User: Here is the target, a group 1 glycosyl transferase from Thiomonas, possibly just one domain: MPHADADSPLVVHMIDELPRDGAEMLLLDLMRHREPGFRYAVVCIIRGGPLEEEFARIGIPVIIFGRRGKLDVSLVLRLASWLRRNQAAIVHTHLFTADTYGRLGDRRT

And here is the starting nanobody: QVQLVETGGGLVQAGGSLRLSCAASGSTFGFLTMGWFRQAPGKEREFVATINLDDGSTYYADSVKGRFTISRDNGKNMVYLQMHSLKPEDTAIYYCAATYIDGALSESEFKYWGQGTQVTVSS

Folding the sequences together gives this model.
């Protein structure tokens, strides 16, 4: 039986990391009640965190960019490429660092 | 769900060549790194090669440098391992793997795995 429509628009939630803090818990709660008809992903700019498993349980992939420890031009280019390759329709940024990277990456999509 | 399927394994004489393919299907969006691992009889599974899906950068285990080439097909969800100058020591089950982690190199960083394809190199 075919499932989830791969052509559904992708909403990306961009954040620095996923500790058990109020903003990140609020994002998790938002995703638990997400609108149908969209695909969703969480992108971590700096690192993941303990909430990764919670997002996985509800079917939301968590993408982790900060593995190399540098916030540089190559990360921006890889992020822009990732957004284009996955046809991100909407990018929400939740913290100052993620907002800066999201705006730079989104301009290229 | 995500499925990774390896093809191209088989029996080959030492010095020969094989090309392994990995097709990814299902909810595959978001992957940053794909790669190949292998497990010889009686040994731990070991890293072979990885490729970043966005900038194409590659990394190889020392034992395969210069003989193996990992590549990707941007128009298809395919990753390849071209193997040349094969040695009996390359005999193993080869596994395709994928992850959402940028720059992943260790087995524990890969969350999705294929079932493997056998490569046997005879002397």
């Amino acid at each position: 039986m075919p499932h989830a429509d791969a052509d559904s628009p992708l909403v990306v939630h961009m954040i620095d990391e996923l500790p058990r803090d109020g903003a990140e818990m609020l994002l998790l709660d938002l995703m638990r009640h997400r609108e149908p008809g969209f695909r969703y992903a969480v992108v971590c700019i700096i690192r993941g965190g303990p909430l990764e498993e919670e997002f996985a349980r509800i079917g939301i992939p968590v993408i982790i960019f900060g593995r190399r420890g540098k916030l540089d031009v190559s990360l921006v280019l890889r992020l822009a490429s990732w957004l284009r390759r996955n046809q991100a329709a909407i990018v929400h940024t939740h913290l100052f660092t993620a907002d800066t990277y999201g705006r730079l990456g989104d301009r290229r999509t | 769900q995500v499925q990774l399927v390896e093809t191209g394994g088989g029996l080959v004489q030492a010095g020969g060549s094989l090309r392994l393919s990995c097709a990814a299907s299902g909810s595959t969006f978001g992957f940053l790194t794909m790669g190949w691992f292998r497990q010889a009889p009686g040994k731990e599974r070991e890293f072979v090669a990885t490729i970043n899906l966005d900038d194409g950068s590659t990394y190889y285990a020392d034992s395969v440098k210069g003989r193996f080439t990992i590549s990707r097909d941007n128009g298809k969800n395919m990753v390849y391992l071209q193997m040349h100058s094969l040695k009996p020591e390359d005999t193993a089950i080869y596994y395709c793997a994928a992850t959402y982690i940028d720059g992943a190199l260790s087995e524990s960083e890969f969350k999705y795995w294929g079932q493997g394809t056998q490569v046997t190199v005879s002397s």

What does the site look like?

Reply: On the target, strand residues Val62 to Ile64 and a helical face running from Arg78 to Asn86 form the core, with Arg67 and Arg68 in a nearby loop. The nanobody's CDR1 and CDR2 meet the helix, while CDR3 follows the strand. Numbering is sequential along each chain, not an antibody scheme. All structures and binding outcomes here come from a structure prediction model, not from measurement.

User: What happens when the nanobody's glutamate 109 goes to tyrosine?

Reply: That candidate scores far below the starting design, which remains the incumbent. Glu109, in CDR3, forms a salt bridge with the target's Arg67. Neutral tyrosine cannot, which may be the problem, but the model cannot place the mutant reliably.

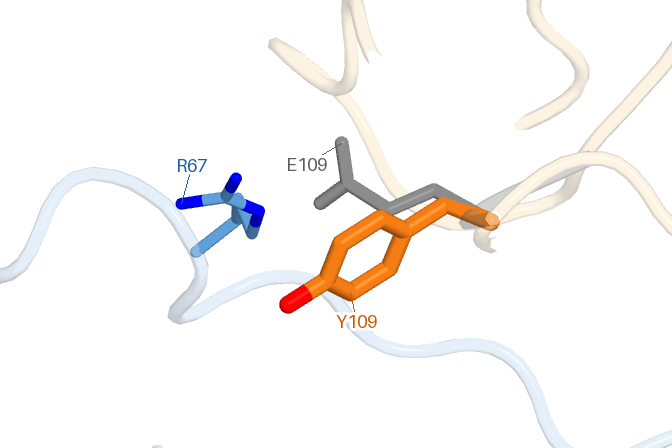
Glutamate 109 to tyrosine near Arg67, overlaid on the earlier design's pose, with the old side chain gray, the new one orange and target residues blue. Throughout, dashed lines are the polar contacts of just the one model drawn; the text follows the consensus of the predictions, so the two can differ.

User: And aspartate 54 to glycine, in CDR2?

Reply: It is less likely to bind, by the model. Asp54 nestles against the target's helix, hydrogen bonding to Ser81 and the Trp82 backbone and pairing with Arg85. Glycine has no side chain for this work and only grazes Arg85.

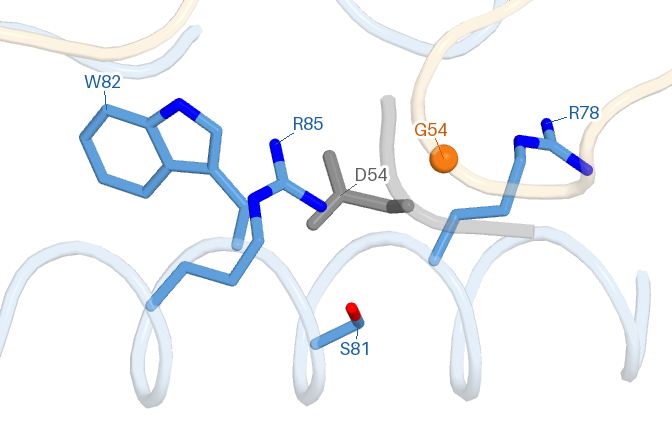
Aspartate 54 to glycine, with the target's Arg78, Ser81, Trp82 and Arg85.

User: What about its neighbor, leucine 53 to phenylalanine?

Reply: This one scores above the incumbent and replaces it. Either side chain only brushes the target's Arg85. The gains are in CDR1, where Thr28 makes a backbone hydrogen bond to the target's Arg39, and Phe29 reaches its Ala41 and Trp82. The ring may help indirectly, by changing how the loops sit.

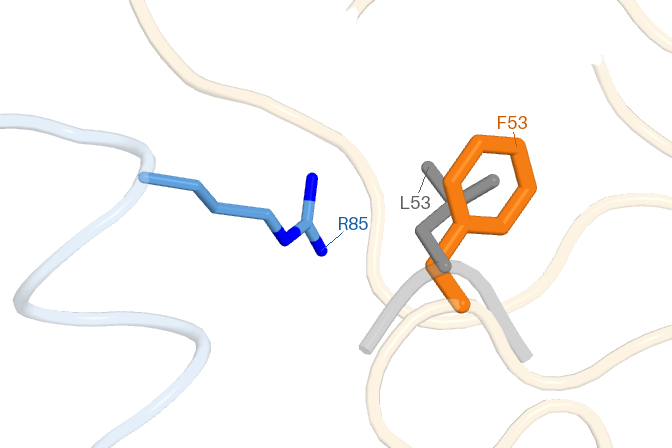
Leucine 53 to phenylalanine beside the target's Arg85.

User: With Phe53 in place, how does isoleucine 101 to methionine fare?

Reply: It scores far below the incumbent. Both residues lie against the target's Ile64 and Arg67. Although the nanobody's Asp54 gains salt bridges to Arg68 and Arg78, CDR1 loses its hold on the target's Arg39 and a hydrogen bond to Trp82. A flexible, unbranched side chain in this part of CDR3 may let the nanobody shift.

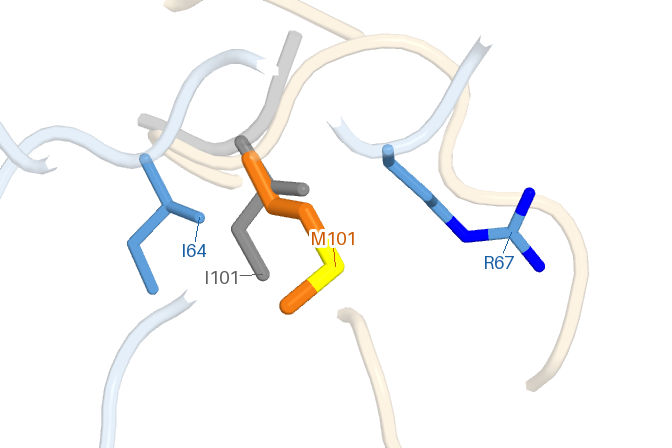
Isoleucine 101 to methionine, with the target's Ile64 and Arg67.

User: Next, aspartate 54 to glutamate?

Reply: The model makes it less likely to bind. Glutamate keeps aspartate's charge and its contacts with the helix. However, the nanobody's Thr28, Phe29 and Ile101 lose contacts with the target's Arg39, Trp82 and Arg67, respectively. I infer that fitting the extra carbon nudges the other loops away.

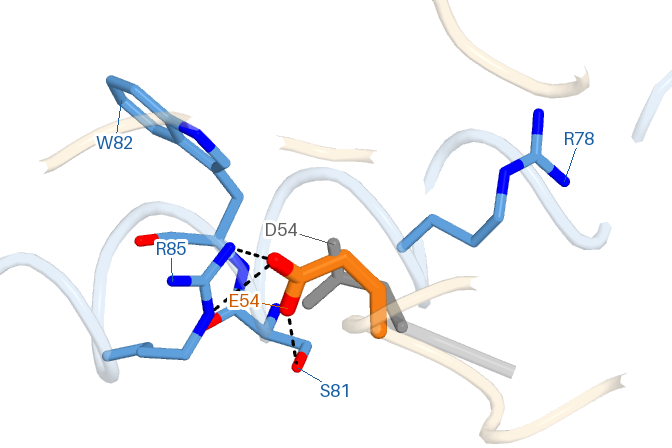
Aspartate 54 to glutamate among the target's Arg78, Ser81, Trp82 and Arg85.

User: How about isoleucine 101 to aspartate?

Reply: That falls far below the incumbent, with no dependable placement on the target. An acid might seem to suit the target's Arg67, but it sacrifices the nonpolar surface that isoleucine lays against both that residue and Ile64, a plausible cost.

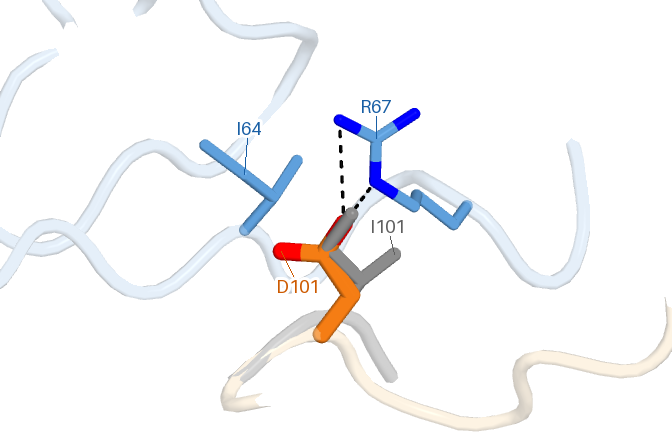
Isoleucine 101 to aspartate near the target's Ile64 and Arg67.

User: And the nanobody's asparagine 52 to glutamate?

Reply: By the model, binding becomes much less likely. Asn52, in CDR2, rests against the target's Arg68, and glutamate turns that into a salt bridge. The nanobody's Asp54 also pairs with Arg78, but leaves Ser81, while Phe31 loses its backbone hydrogen bond to Arg85. The new charge pairs seem to pull the nanobody out of its fit along the helix.

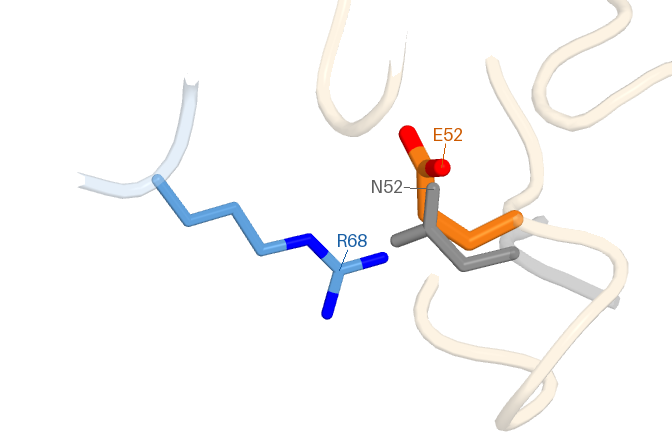
Asparagine 52 to glutamate beside the target's Arg68.

User: What does aspartate 55 to isoleucine do?

Reply: It scores below the incumbent. Asp55, also in CDR2, pairs with the target's Arg68 and leans on Arg78. Isoleucine keeps only the latter contact. The nanobody's Asp102 loses its own bridge to Arg68, suggesting that these aspartates hold that arginine together.

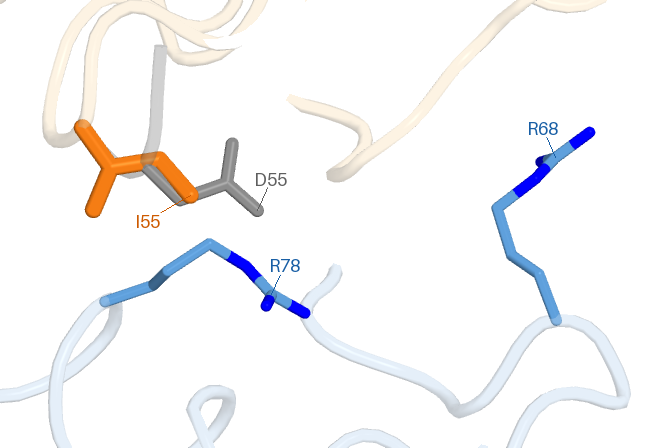
Aspartate 55 to isoleucine, with the target's Arg68 and Arg78.

User: What of isoleucine 101 to leucine?

Reply: The candidate is far less likely to bind, by the model, which finds no trustworthy arrangement to compare with isoleucine's contacts on the target's Ile64 and Arg67. Leucine has the same size and nonpolar character. Like methionine and aspartate, though, it lacks isoleucine's branch next to the backbone, so shape may be what counts.

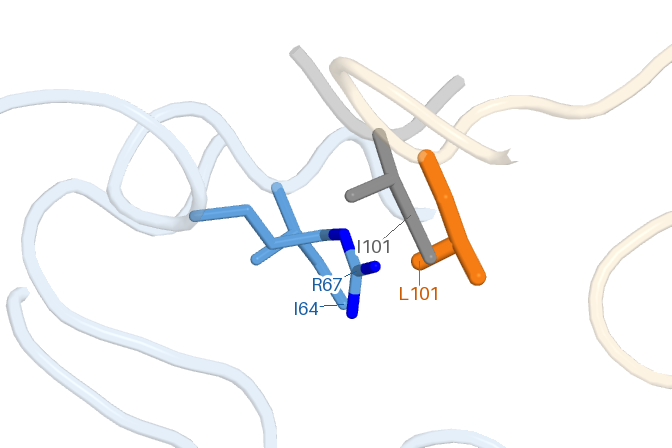
Isoleucine 101 to leucine near the target's Ile64 and Arg67.

User: And aspartate 54 to leucine?

Reply: Its score is below the incumbent's. Leucine settles against the target's Phe65, Arg78 and Trp82, but cannot supply aspartate's hydrogen bonds or its bridge to Arg85. The nanobody's Gly30 also loses its backbone bonds to Trp82 and Asn86. Nonpolar contact appears a poor substitute here.

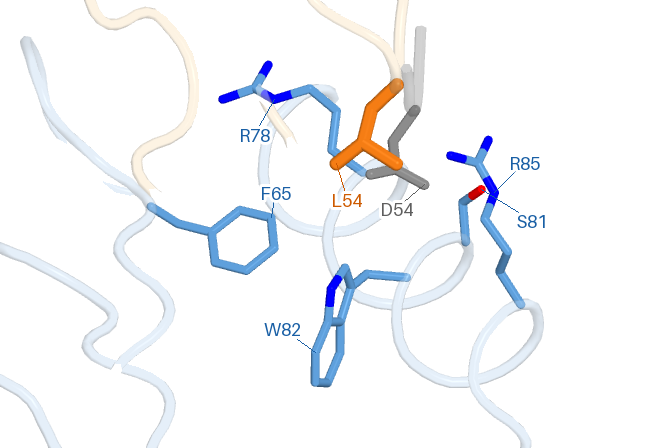
Aspartate 54 to leucine amid the target's Phe65, Arg78, Ser81, Trp82 and Arg85.

User: In CDR1, what about glycine 30 to arginine?

Reply: The model rates it less likely to bind. Gly30 hydrogen bonds through its backbone to the target's Trp82 and Asn86. Arginine gives up those bonds and lies against the target's Arg85, bringing positive charges together. The nanobody's Phe31 also loses its bond to Arg85. Both bulk and repulsion could contribute.

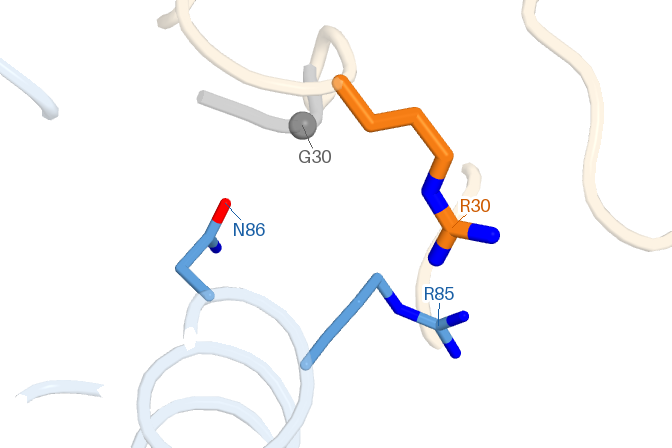
Glycine 30 to arginine, with the target's Arg85 and Asn86.

User: How does aspartate 54 to glycine fare now that Phe53 is present?

Reply: This time it scores far below the incumbent. Aspartate's network on the helix disappears, and glycine makes no consistent contact with the target. The nanobody's Gly30 again lets go of Trp82 and Asn86, so Asp54 probably helps keep CDR1 seated too.

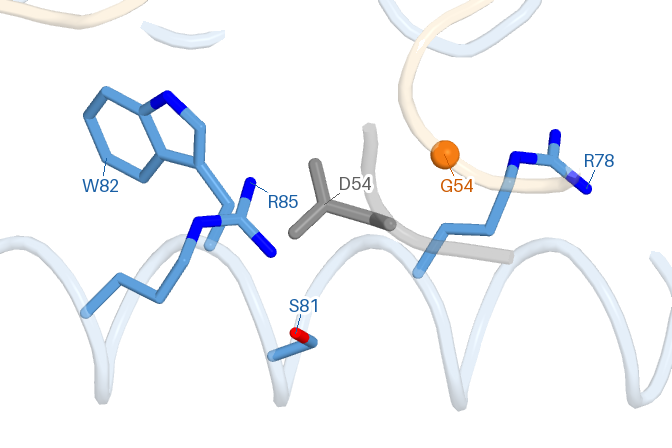
Aspartate 54 to glycine in the Phe53 design, with the target's Arg78, Ser81, Trp82 and Arg85.

User: And tyrosine 100 to threonine, in CDR3?

Reply: Predicted binding is much less likely. Tyr100 covers the target's Pro61 and Ile63 and bonds backbone to backbone with Ile64. Threonine keeps the Ile63 and Ile64 contacts and adds a hydrogen bond to the Val62 backbone, but leaves Pro61. The nanobody's Lys111 gains a bridge to the target's Glu52, while CDR1 loses contacts with Arg39 and Trp82. The broad ring seems to matter more than these polar gains.

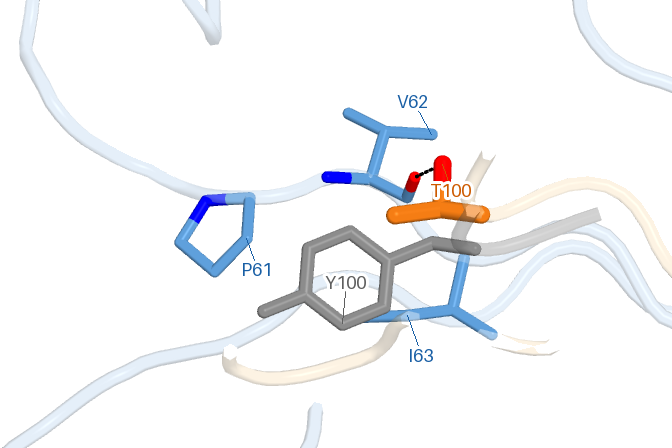
Tyrosine 100 to threonine along the target's Pro61, Val62 and Ile63.

User: What about leucine 32 to proline?

Reply: It scores above the incumbent and takes over. Leu32, in CDR1, touches the target's Ile63, Phe65 and Trp82, whereas proline keeps only Ile63. The nanobody's Asp102 also sits less snugly against Arg78. These losses don't explain the gain, though proline might stiffen the loop in a useful shape.

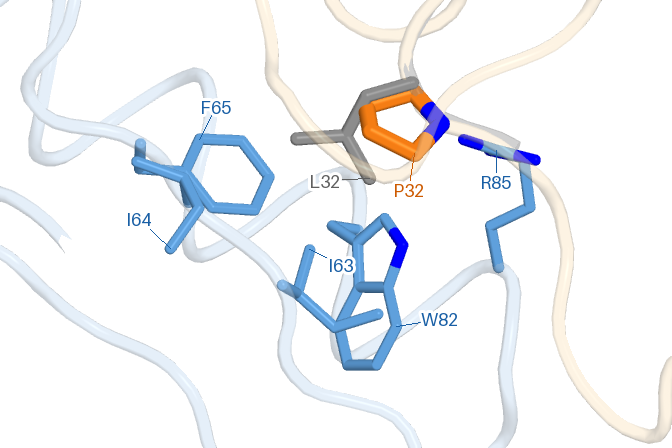
Leucine 32 to proline, with the target's Ile63, Ile64, Phe65, Trp82 and Arg85.

User: Carrying Phe53 and Pro32, how does aspartate 102 to isoleucine do?

Reply: That candidate scores far below the incumbent. Asp102, in CDR3, forms salt bridges with the target's Arg68 and Arg78. Isoleucine retains the backbone bond to Ile64 and the contact with Phe65, and adds Ile63, but has no charge for the arginines. The nanobody's Gly30 and Phe31 also lose their bonds to the helix. The acid probably helps orient the whole interface.

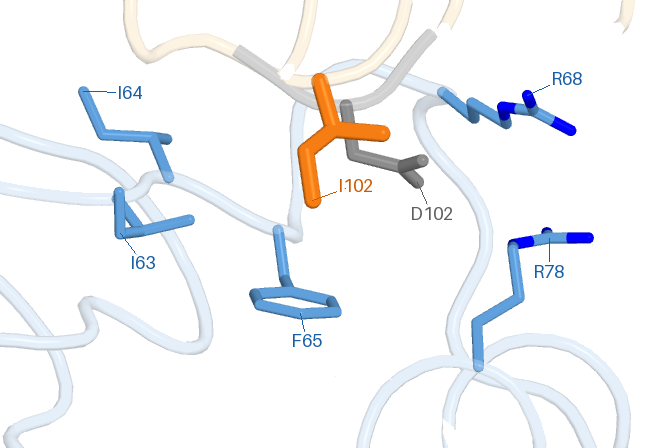
Aspartate 102 to isoleucine among the target's Ile63, Ile64, Phe65, Arg68 and Arg78.

User: And alanine 104 to glycine?

Reply: It scores about level with the incumbent, which stays. Both residues merely skim the target's Arg67 from CDR3, so the methyl group appears to contribute little.

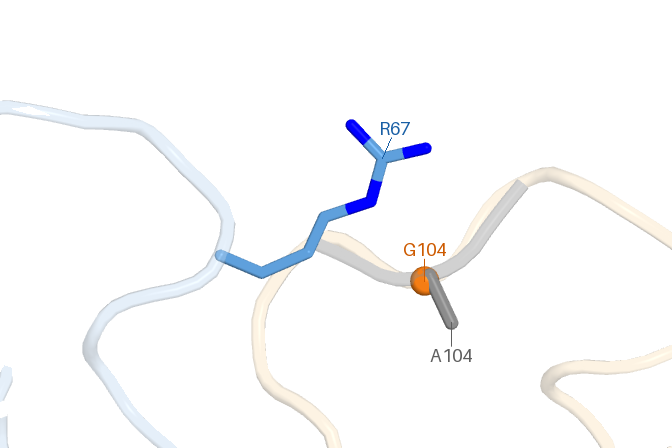
Alanine 104 to glycine near the target's Arg67.

User: What happens with aspartate 54 to threonine?

Reply: It comes out less likely to bind, by the model. Threonine touches the target's Phe65, Arg78 and Trp82, and hydrogen bonds to Arg68 and, through backbone, Ser81. But the bridge to Arg85 is gone, and the nanobody's Arg72 now sits near that like charge. Across the mutations here, the position seems to need both negative charge and short reach.

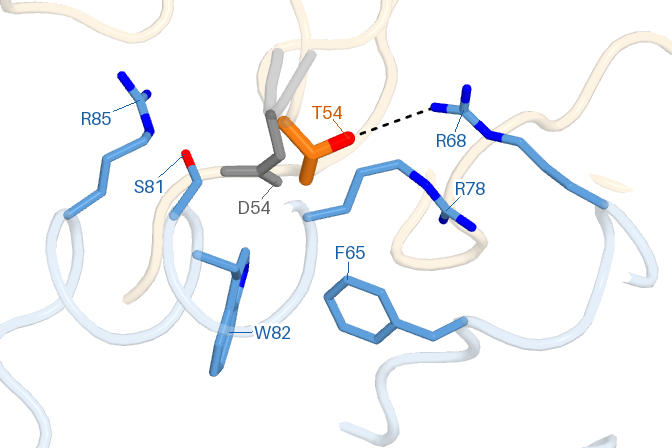
Aspartate 54 to threonine, with the target's Phe65, Arg68, Arg78, Ser81, Trp82 and Arg85.

User: And aspartate 55 to asparagine?

Reply: The score drops far below the incumbent's, and the model cannot settle on a credible complex. Asparagine has nearly aspartate's shape but, like isoleucine, cannot form the salt bridge to the target's Arg68. That points to charge, without explaining why this drop is larger.

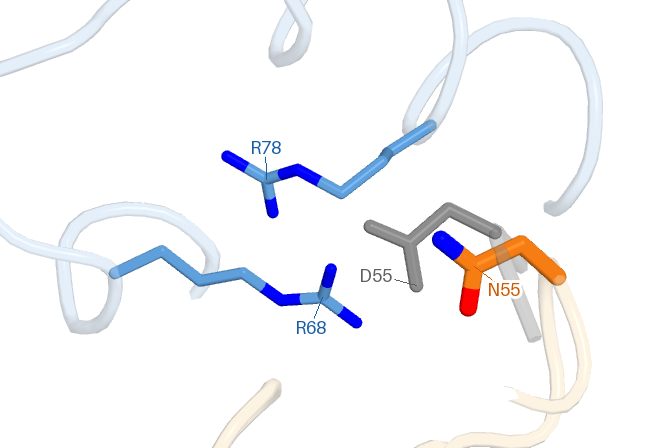
Aspartate 55 to asparagine beside the target's Arg68 and Arg78.

User: Which design comes out best overall?

Reply: The one with leucine 53 to phenylalanine and leucine 32 to proline. It scores above the start, and its predicted interface is moderately confident. Its sequence is: QVQLVETGGGLVQAGGSLRLSCAASGSTFGFPTMGWFRQAPGKEREFVATINFDDGSTYYADSVKGRFTISRDNGKNMVYLQMHSLKPEDTAIYYCAATYIDGALSESEFKYWGQGTQVTVSS

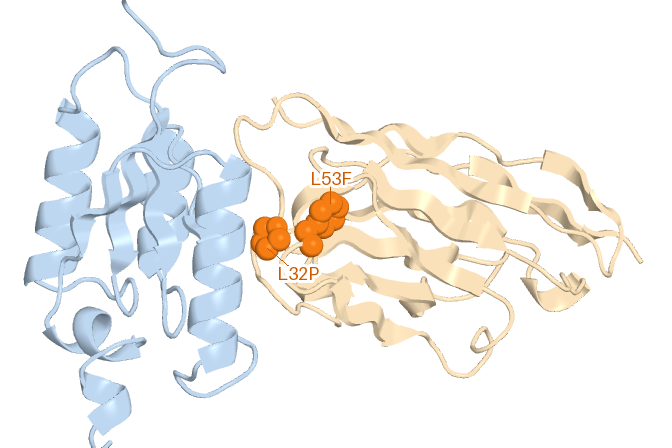
The whole final complex, with the target pale blue, the nanobody pale orange and the side chains that differ from the start as orange spheres.

User: So what does this target want from a binder?

Reply: The predictions favor acids placed precisely against the target's arginines: Asp54 at Arg85, Asp55 at Arg68, Asp102 at Arg68 and Arg78, and Glu109 at Arg67. Along the target's strand, they favor the nanobody's Tyr100 ring over Pro61 and Ile63, and specifically isoleucine at 101 against Ile64, with the backbones of positions 100 and 102 bonding to that same residue.

In CDR1, Phe29 supplies aromatic contact, though it is never mutated, and small Gly30 lets the backbone meet the helix. Pro32 and Phe53 are favored, perhaps for shaping their loops, while position 104 takes alanine or glycine.

The predictions argue against neutralizing those acids, lengthening Asp54, shrinking Tyr100 or putting a bulky positive residue beside the target's Arg85. Even an added salt bridge, as with glutamate at the nanobody's position 52, can accompany a loss when the fit along the helix slips.